# Mutating a minibinder against bacterial galactosyldiacylglycerol synthase

Target, galactosyldiacylglycerol synthase (possibly a single domain): MIKLKDKDTGLALDSITEEHLKFLVDQLEEESDEDQDYYLNQTTVDLFAAVDGADPALIDVLRKALNGREEMEIVWSRT

Starting binder: QIIEKFRKIIKNPKFLILLEKLLSNANKKRNDKKKFRRLIRSILNVIKFAIREQGGAHIHEFVDVLRELAEEFPEARDEIYSFIKRLMQ

Here is the predicted structure of the unmutated complex.
């Protein structure tokens, strides 16, 4: 279980699966577990939605997290 | 300008809209190395999808524009040239 948090507000966001995290890491070519924050914007989420194999549940979590903002940073952690 | 060159070879306007926004964001975030790198990866992914949707049409024109992109964003030159190499495999 991967917990997400809004870096700026500290508010807890929806949790995602390990498979969701792997997808994000693969799209960003980041080393797994070394970097625990992600910069997102509306355009990046739109691109993720167009990627083959993207889980709509992950896309929904990211769109809800942006909450109409143009951009944000999320922080993730394992429990 | 880079977006105008992509306009000549990308048929799907959705990808052009995404590219224009990503290029603008990459310029804005050039001083944030992490955010900039992520935006560059997103740009390259849109280009990859555009090429796939078009069945590889205009691949050499895409490579030419990608070289110009590396001139526009020299800090991402190595990543862009690595992407070009993967396209040509």
């Amino acid at each position: 279980m991967i917990k997400l948090k809004d870096k700026d507000t500290g508010l807890a966001l929806d949790s995602i699966t390990e498979e969701h995290l792997k997808f994000l890491v693969d799209q960003l070519e980041e080393e797994s577990d070394e970097d625990q924050d992600y910069y997102l914007n509306q355009t990046t989420v739109d691109l993720f939605a167009a990627v083959d194999g993207a889980d709509p549940a992950l896309i929904d979590v990211l769109r809800k997290a942006l909450n109409g903002r143009e951009e944000m940073e999320i922080v993730w952690s394992r429990t | 300008q880079i977006i105008e060159k992509f306009r000549k070879i990308i048929k799907n306007p959705k990808f052009l809209i995404l590219l224009e926004k990503l290029l603008s964001n990459a310029n804005k975030k050039r001083n944030d190395k992490k955010k900039f790198r992520r935006l560059i990866r997103s740009i390259l992914n849109v280009i990859k999808f555009a090429i796939r949707e078009q069945g590889g049409a205009h691949i050499h024109e895409f490579v030419d524009v990608l070289r110009e992109l590396a001139e526009e964003f020299p800090e991402a030159r190595d990543e862009i040239y690595s992407f070009i190499k993967r396209l040509m495999q």

All structures and outcomes here come from computation, and none reflects a measured affinity.

## Helix 1 and the contacts around target Tyr39

The first mutant changes binder lysine 8 to valine and shows poorer predicted binding. Lys8, in helix 1, has no lasting contact with the target, and the mutant cannot be placed reliably, so contacts do not explain the loss. Only improvements are carried forward, so the starting design remains the parent, meaning the best design so far.

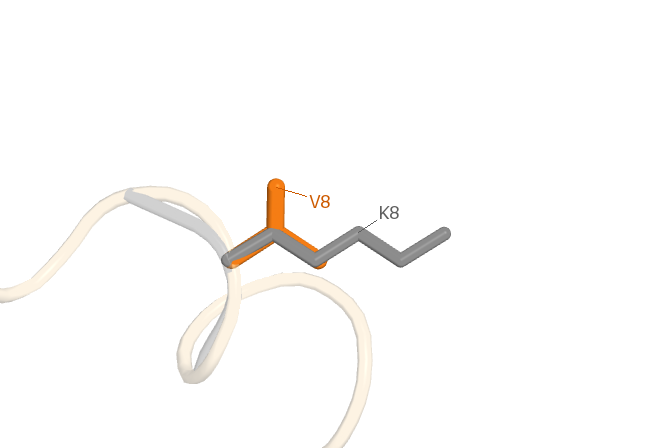
Lysine 8 to valine, overlaid on the parent's pose, with the old side chain gray and the new orange; target residues, blue in close-ups, are too distant to appear. These views use one predicted model apiece and draw its polar contacts as dashes; the text follows the consensus of the predictions, so the two can differ.

Changing arginine 38 to valine together with leucine 39 to lysine pushes predicted binding downward. From binder helix 3, Arg38 rests against target Leu28, Tyr38 and Tyr39, forms a salt bridge with target Glu30 and hydrogen-bonds to the backbone of target Asp37. Binder Leu39 also meets target Tyr39. The mutant's pose is uncertain. Valine lacks arginine's reach and charge, while lysine brings charge to a nonpolar contact, so either could be responsible.

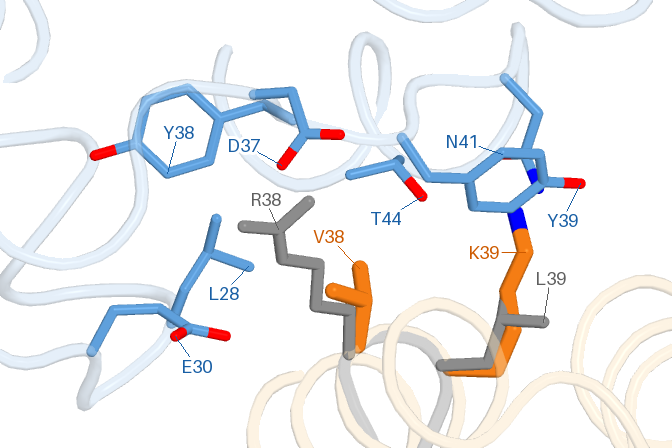
Arginine 38 to valine and leucine 39 to lysine, overlaid on the parent's pose, near target Leu28, Glu30, Asp37, Tyr38 and Tyr39.

The mutant combining leucine 22 to isoleucine with leucine 39 to tyrosine is expected to bind much as the parent does. The original leucines touch target Thr43 and Tyr39, respectively. Both replacements retain nonpolar bulk, which may explain the tolerance, but their contacts cannot be modelled with confidence. Neither is kept.

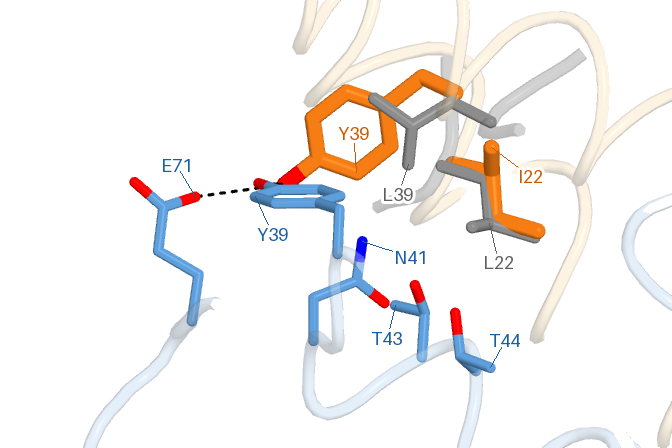
Leucine 22 to isoleucine and leucine 39 to tyrosine, with target Tyr39, Asn41, Thr43 and Thr44.

## Helix 2 and the outlying helices

Note that asparagine 25 to glutamine, paired with glutamate 79 to lysine, improves predicted affinity. In helix 2, Asn25 only grazes target Asn41, Thr43 and Glu70, whereas the longer Gln25 hydrogen-bonds to the first two. In helix 5, Glu79 lies near the like charge of target Glu29, while Lys79 just brushes target Glu30. Binder Arg38 and Arg86 also gain salt bridges to target Glu29 and Glu30, respectively. Longer reach and relief of repulsion may both help, but their shares cannot be separated. This double mutant becomes the parent.

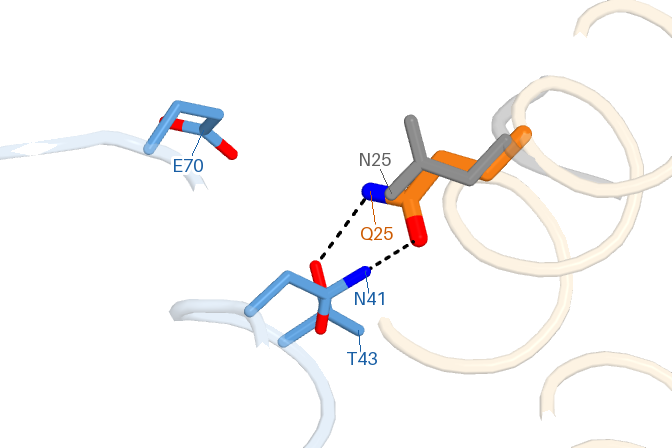
Asparagine 25 to glutamine, with target Asn41, Thr43 and Glu70.

Versus this new parent, lysine 8 to valine is predicted to bind about equally well. Neither side chain holds a target contact. Elsewhere, binder Arg41 gains a salt bridge to target Glu30 as binder Arg38 loses one to target Glu29. The mutation is dropped, but its differing outcomes suggest that background matters.

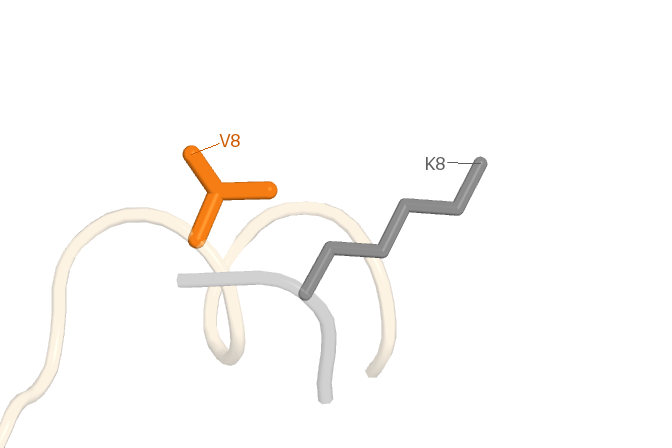
Lysine 8 to valine, with no target residue near enough to draw.

## The surface from target Tyr39 to Leu47, and nearby Glu71

Lysine 35 to glutamate probably leaves the binder holding the target far less tightly, according to the prediction. Binder Lys35, in helix 3, lies against target Tyr39, with target Glu71 and Glu73 nearby. No dependable pose emerges, but repulsion from those carboxylates is a plausible cause.

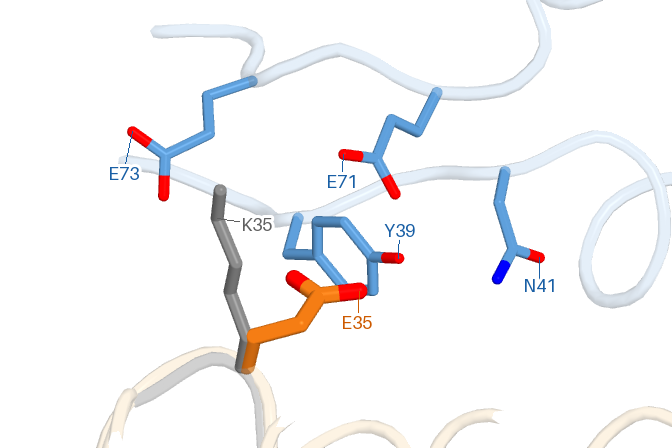
Lysine 35 to glutamate, overlaid on the parent's pose, with target Tyr39, Glu71 and Glu73.

The leucine 18 to glutamate mutant shows poorer computed binding. Leu18, in binder helix 2, makes a hydrophobic contact with target Leu47. The mutant's placement is unresolved, though a carboxylate would presumably suit neither that leucine nor the neighboring target Asp46.

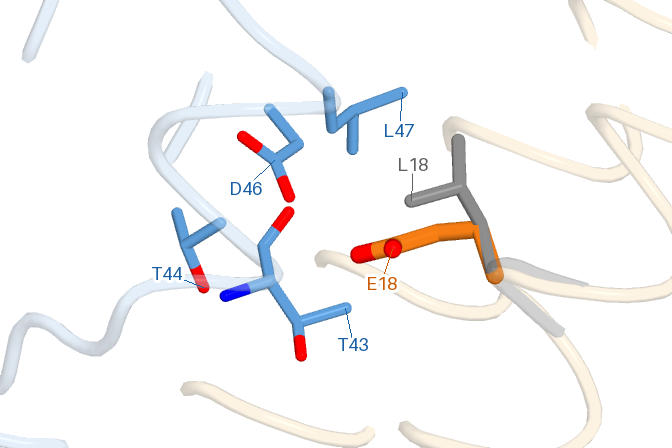
Leucine 18 to glutamate, overlaid on the parent's pose, with target Thr43, Asp46 and Leu47.

In essence, glutamine 25 to glutamate pushes predicted binding downward. The hydrogen bonds to target Asn41 and Thr43 disappear, and Glu25 finds no stable partner. Binder Arg41 and Arg86 lose salt bridges, although binder Phe15 and Leu18 gain packing. Glutamate has nearly glutamine's shape, so the loss likely reflects its charge or its lack of a side-chain hydrogen-bond donor.

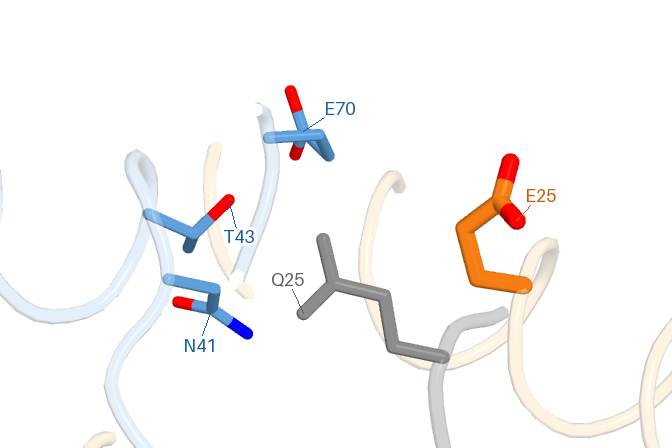
Glutamine 25 to glutamate, with target Asn41, Thr43 and Glu70.

The lysine 29 to arginine mutant is expected to bind less avidly than the parent. Binder Lys29, in helix 2, forms a salt bridge with target Glu71. Arginine preserves the charge, so its broader tip may fit less well, but the pose is too uncertain to confirm this.

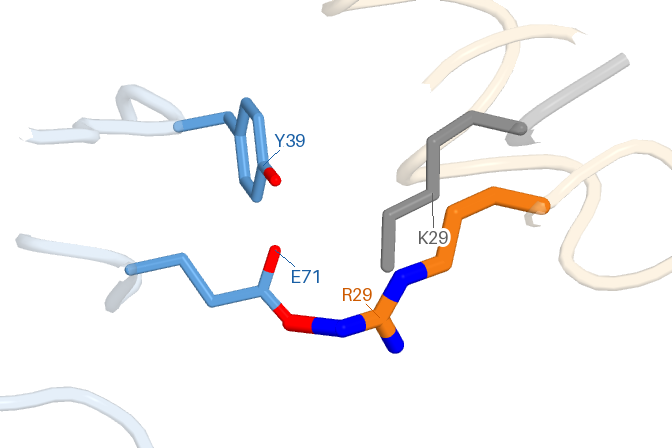
Lysine 29 to arginine, with target Tyr39 and Glu71.

Note that lysine 35 to isoleucine weakens predicted affinity. Lysine can lay its flexible carbon chain against target Tyr39 while holding a positive charge near acidic residues. The shorter, branched isoleucine yields no trustworthy pose, and the result suggests that nonpolar character alone is insufficient here.

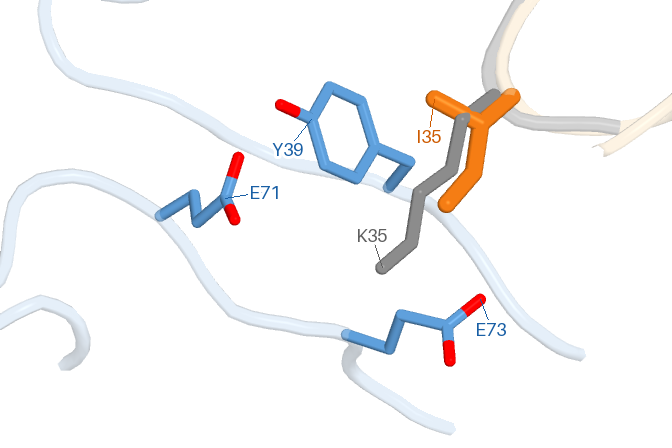
Lysine 35 to isoleucine, with target Tyr39, Glu71 and Glu73.

Versus the parent, lysine 21 to phenylalanine is predicted to bind far worse. Binder Lys21, in helix 2, leans on target Thr43. A rigid ring might crowd this spot, or the charge near target Glu70 might be missed. Without a reliable mutant pose, the cause stays open.

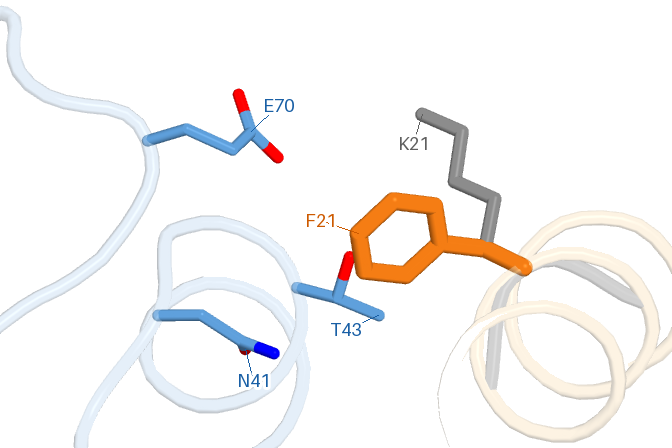
Lysine 21 to phenylalanine, overlaid on the parent's pose, with target Asn41, Thr43 and Glu70.

## Helix 3 opposite target Leu47

Valine 46 to isoleucine probably leaves the modelled binder holding on about as tightly. Both side chains touch target Leu47, so the extra carbon appears to add little. Binder Arg38 gains contact with target Leu28, but it and binder Arg41 lose salt bridges to target Glu29. Valine stays.

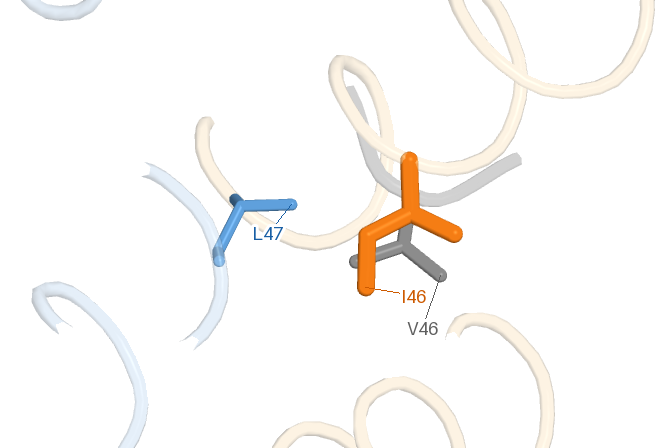
Valine 46 to isoleucine, with target Leu47.

The asparagine 45 to valine mutant shows better predicted binding. Binder Asn45 hydrogen-bonds to the backbone of target Gln27, whereas Val45 nestles against target Gln27 and Leu47. Nonpolar packing seems to be worth more here than the hydrogen bond, even though binder Arg41 releases target Glu29 and binder Phe49 leaves target Leu47. This mutant becomes the parent.

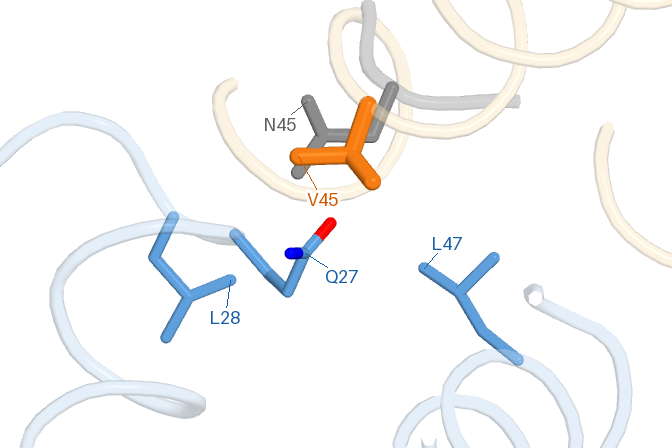
Asparagine 45 to valine, with target Gln27, Leu28 and Leu47.

## Helices 2 and 3 around target Tyr39 and Thr43

Changing glutamine 25 to proline along with lysine 35 to tyrosine pushes predicted binding sharply downward. Pro25 loses the hydrogen bonds to target Asn41 and Thr43 and may distort helix 2. In this parent, Lys35 touches target Tyr39 and forms a salt bridge with target Glu71, whereas Tyr35 merely rests against that glutamate. The binder shifts on the target, and neither mutation can be blamed alone.

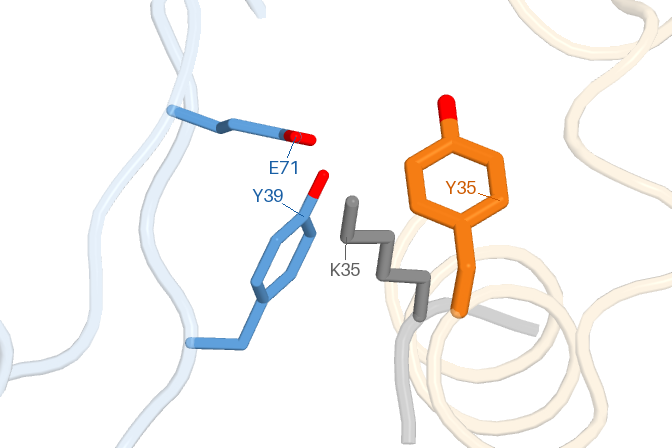
Lysine 35 to tyrosine, with the parent overlaid on the new pose, beside target Tyr39 and Glu71.

The lysine 35 to arginine mutant is expected to bind about as the parent does. Arg35 preserves the contacts with target Tyr39 and Glu71 and adds a salt bridge to target Glu73, while binder Lys14 loses touch with target Ala50. Taken together, the mutants at position 35 suggest a preference for a long, positive side chain. Lysine is retained.

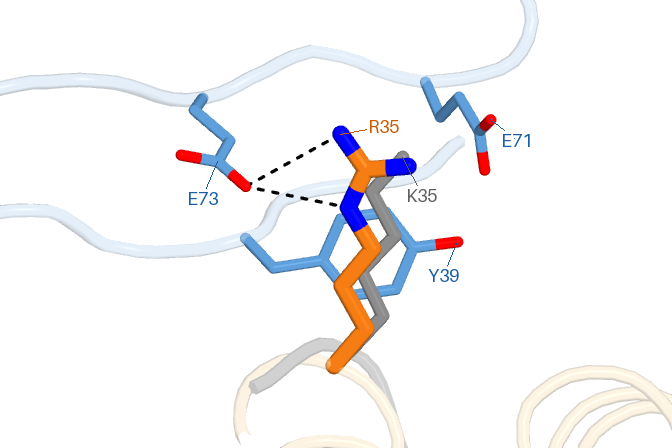
Lysine 35 to arginine, with target Tyr39, Glu71 and Glu73.

Note that leucine 18 to aspartate greatly weakens predicted affinity. Leu18 covers target Asp46 and Leu47, but Asp18 meets target Thr43 instead, and binder Lys21 and Leu22 lose their contacts with that threonine. New salt bridges elsewhere do not compensate. As with glutamate, a negative charge appears ill suited to this partly hydrophobic, partly acidic patch.

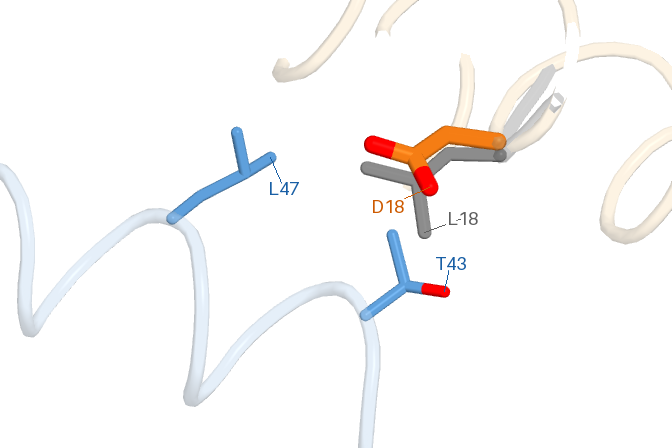
Leucine 18 to aspartate, with the parent overlaid on the new pose, beside target Thr43 and Leu47.

Versus the parent, serine 42 to arginine is predicted to bind better. The small Ser42 of helix 3 scarcely reaches target Leu28, Thr44 and Leu47. Arg42 lies along target Tyr39, Thr44 and Leu47, hydrogen-bonding to the tyrosine's backbone and to the threonine. It apparently fills underused space with both carbon chain and hydrogen-bond donors. Some contacts lapse, including the salt bridge from binder Lys35 to target Glu71, yet this mutant becomes the parent.

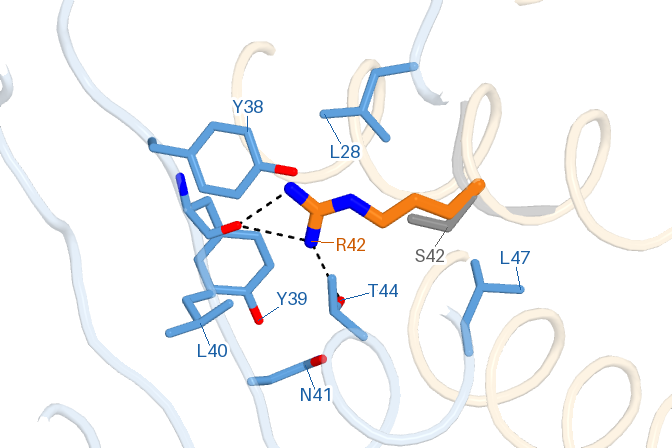
Serine 42 to arginine, with target Leu28, Tyr39, Thr44 and Leu47.

Lysine 29 to phenylalanine probably leaves the modelled binder attached far less tightly. The salt bridge to target Glu71 vanishes, and the ring finds no lasting contact. The pose shifts, and binder Gln25 loses its hydrogen bonds to target Asn41 and Thr43. Since arginine also fares poorly, both the charge and the shape of lysine may help position helix 2.

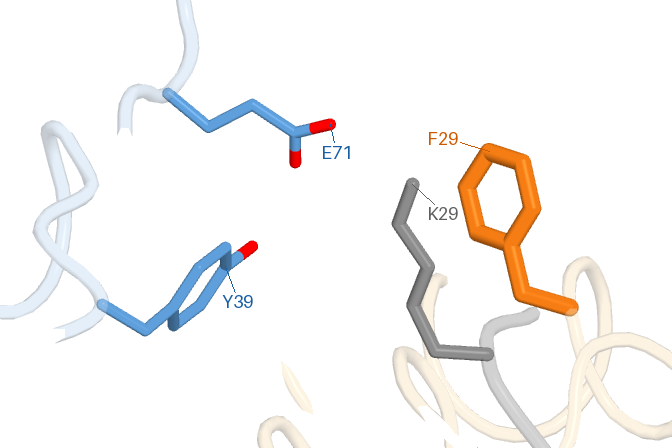
Lysine 29 to phenylalanine, with target Tyr39 and Glu71.

## Helix 1, away from the contact surface

The phenylalanine 6 to glycine mutant shows better computed binding. Neither residue maintains contact with the target. Elsewhere, binder Arg38 gains packing against target Tyr38, binder Val45 reaches target Glu29, and binder Arg52 hydrogen-bonds to target Gln27, while binder Arg42 loses packing against target Tyr39. Removing the ring may let the helices settle differently, but no direct contact explains the gain, and glycine usually destabilizes helices. The mutation is kept.

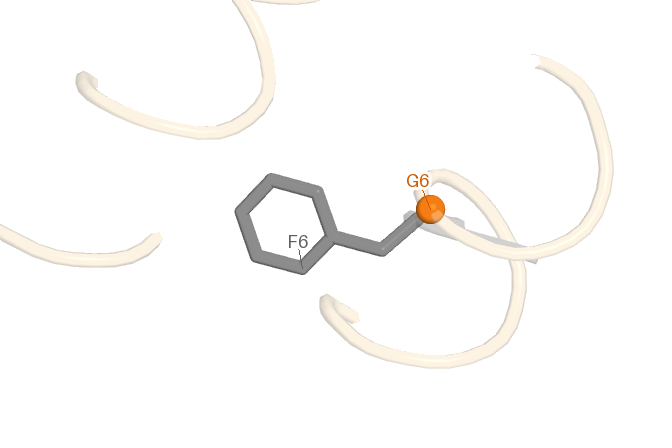
Phenylalanine 6 to glycine, with no target residue near enough to draw.

## The whole interface

This last mutant is the best design overall, with a confidently modelled interface and far better predicted binding than the start. It carries phenylalanine 6 to glycine, asparagine 25 to glutamine, serine 42 to arginine, asparagine 45 to valine and glutamate 79 to lysine.

Final binder: QIIEKGRKIIKNPKFLILLEKLLSQANKKRNDKKKFRRLIRRILVVIKFAIREQGGAHIHEFVDVLRELAEEFPEARDKIYSFIKRLMQ

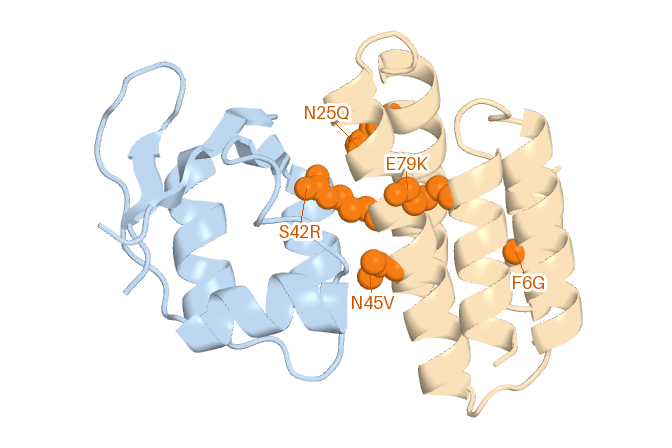
The final complex, with the target pale blue, the binder pale orange and the side chains that differ from the start as orange spheres.

The predictions favor a binder that covers target Leu47 with nonpolar side chains and meets the surrounding acidic surface with positive ones. On binder helix 2, they favor leucine at 18, glutamine at 25 to hydrogen-bond with target Asn41 and Thr43, and lysine at 29 to pair with target Glu71. Lysine at 21 and an aliphatic residue at 22 complete the packing against target Thr43.

On binder helix 3, they favor lysine or arginine at 35 and a bulky hydrophobic residue at 39, both against target Tyr39. Arginines at 38 and 42 combine packing, hydrogen bonds to the target's backbone and salt bridges to target Glu30. Valine at 45 and either valine or isoleucine at 46 suit target Leu47. Binder Gly6 and Lys79 are less transferable lessons, since the first seems to act indirectly and the second is never tested alone.

The predictions disfavor acidic residues at binder positions 18, 25 and 35, phenylalanine at 21 or 29, isoleucine at 35, and even the conservative arginine at 29. They also argue against valine at 38 combined with lysine at 39, and proline at 25 combined with tyrosine at 35.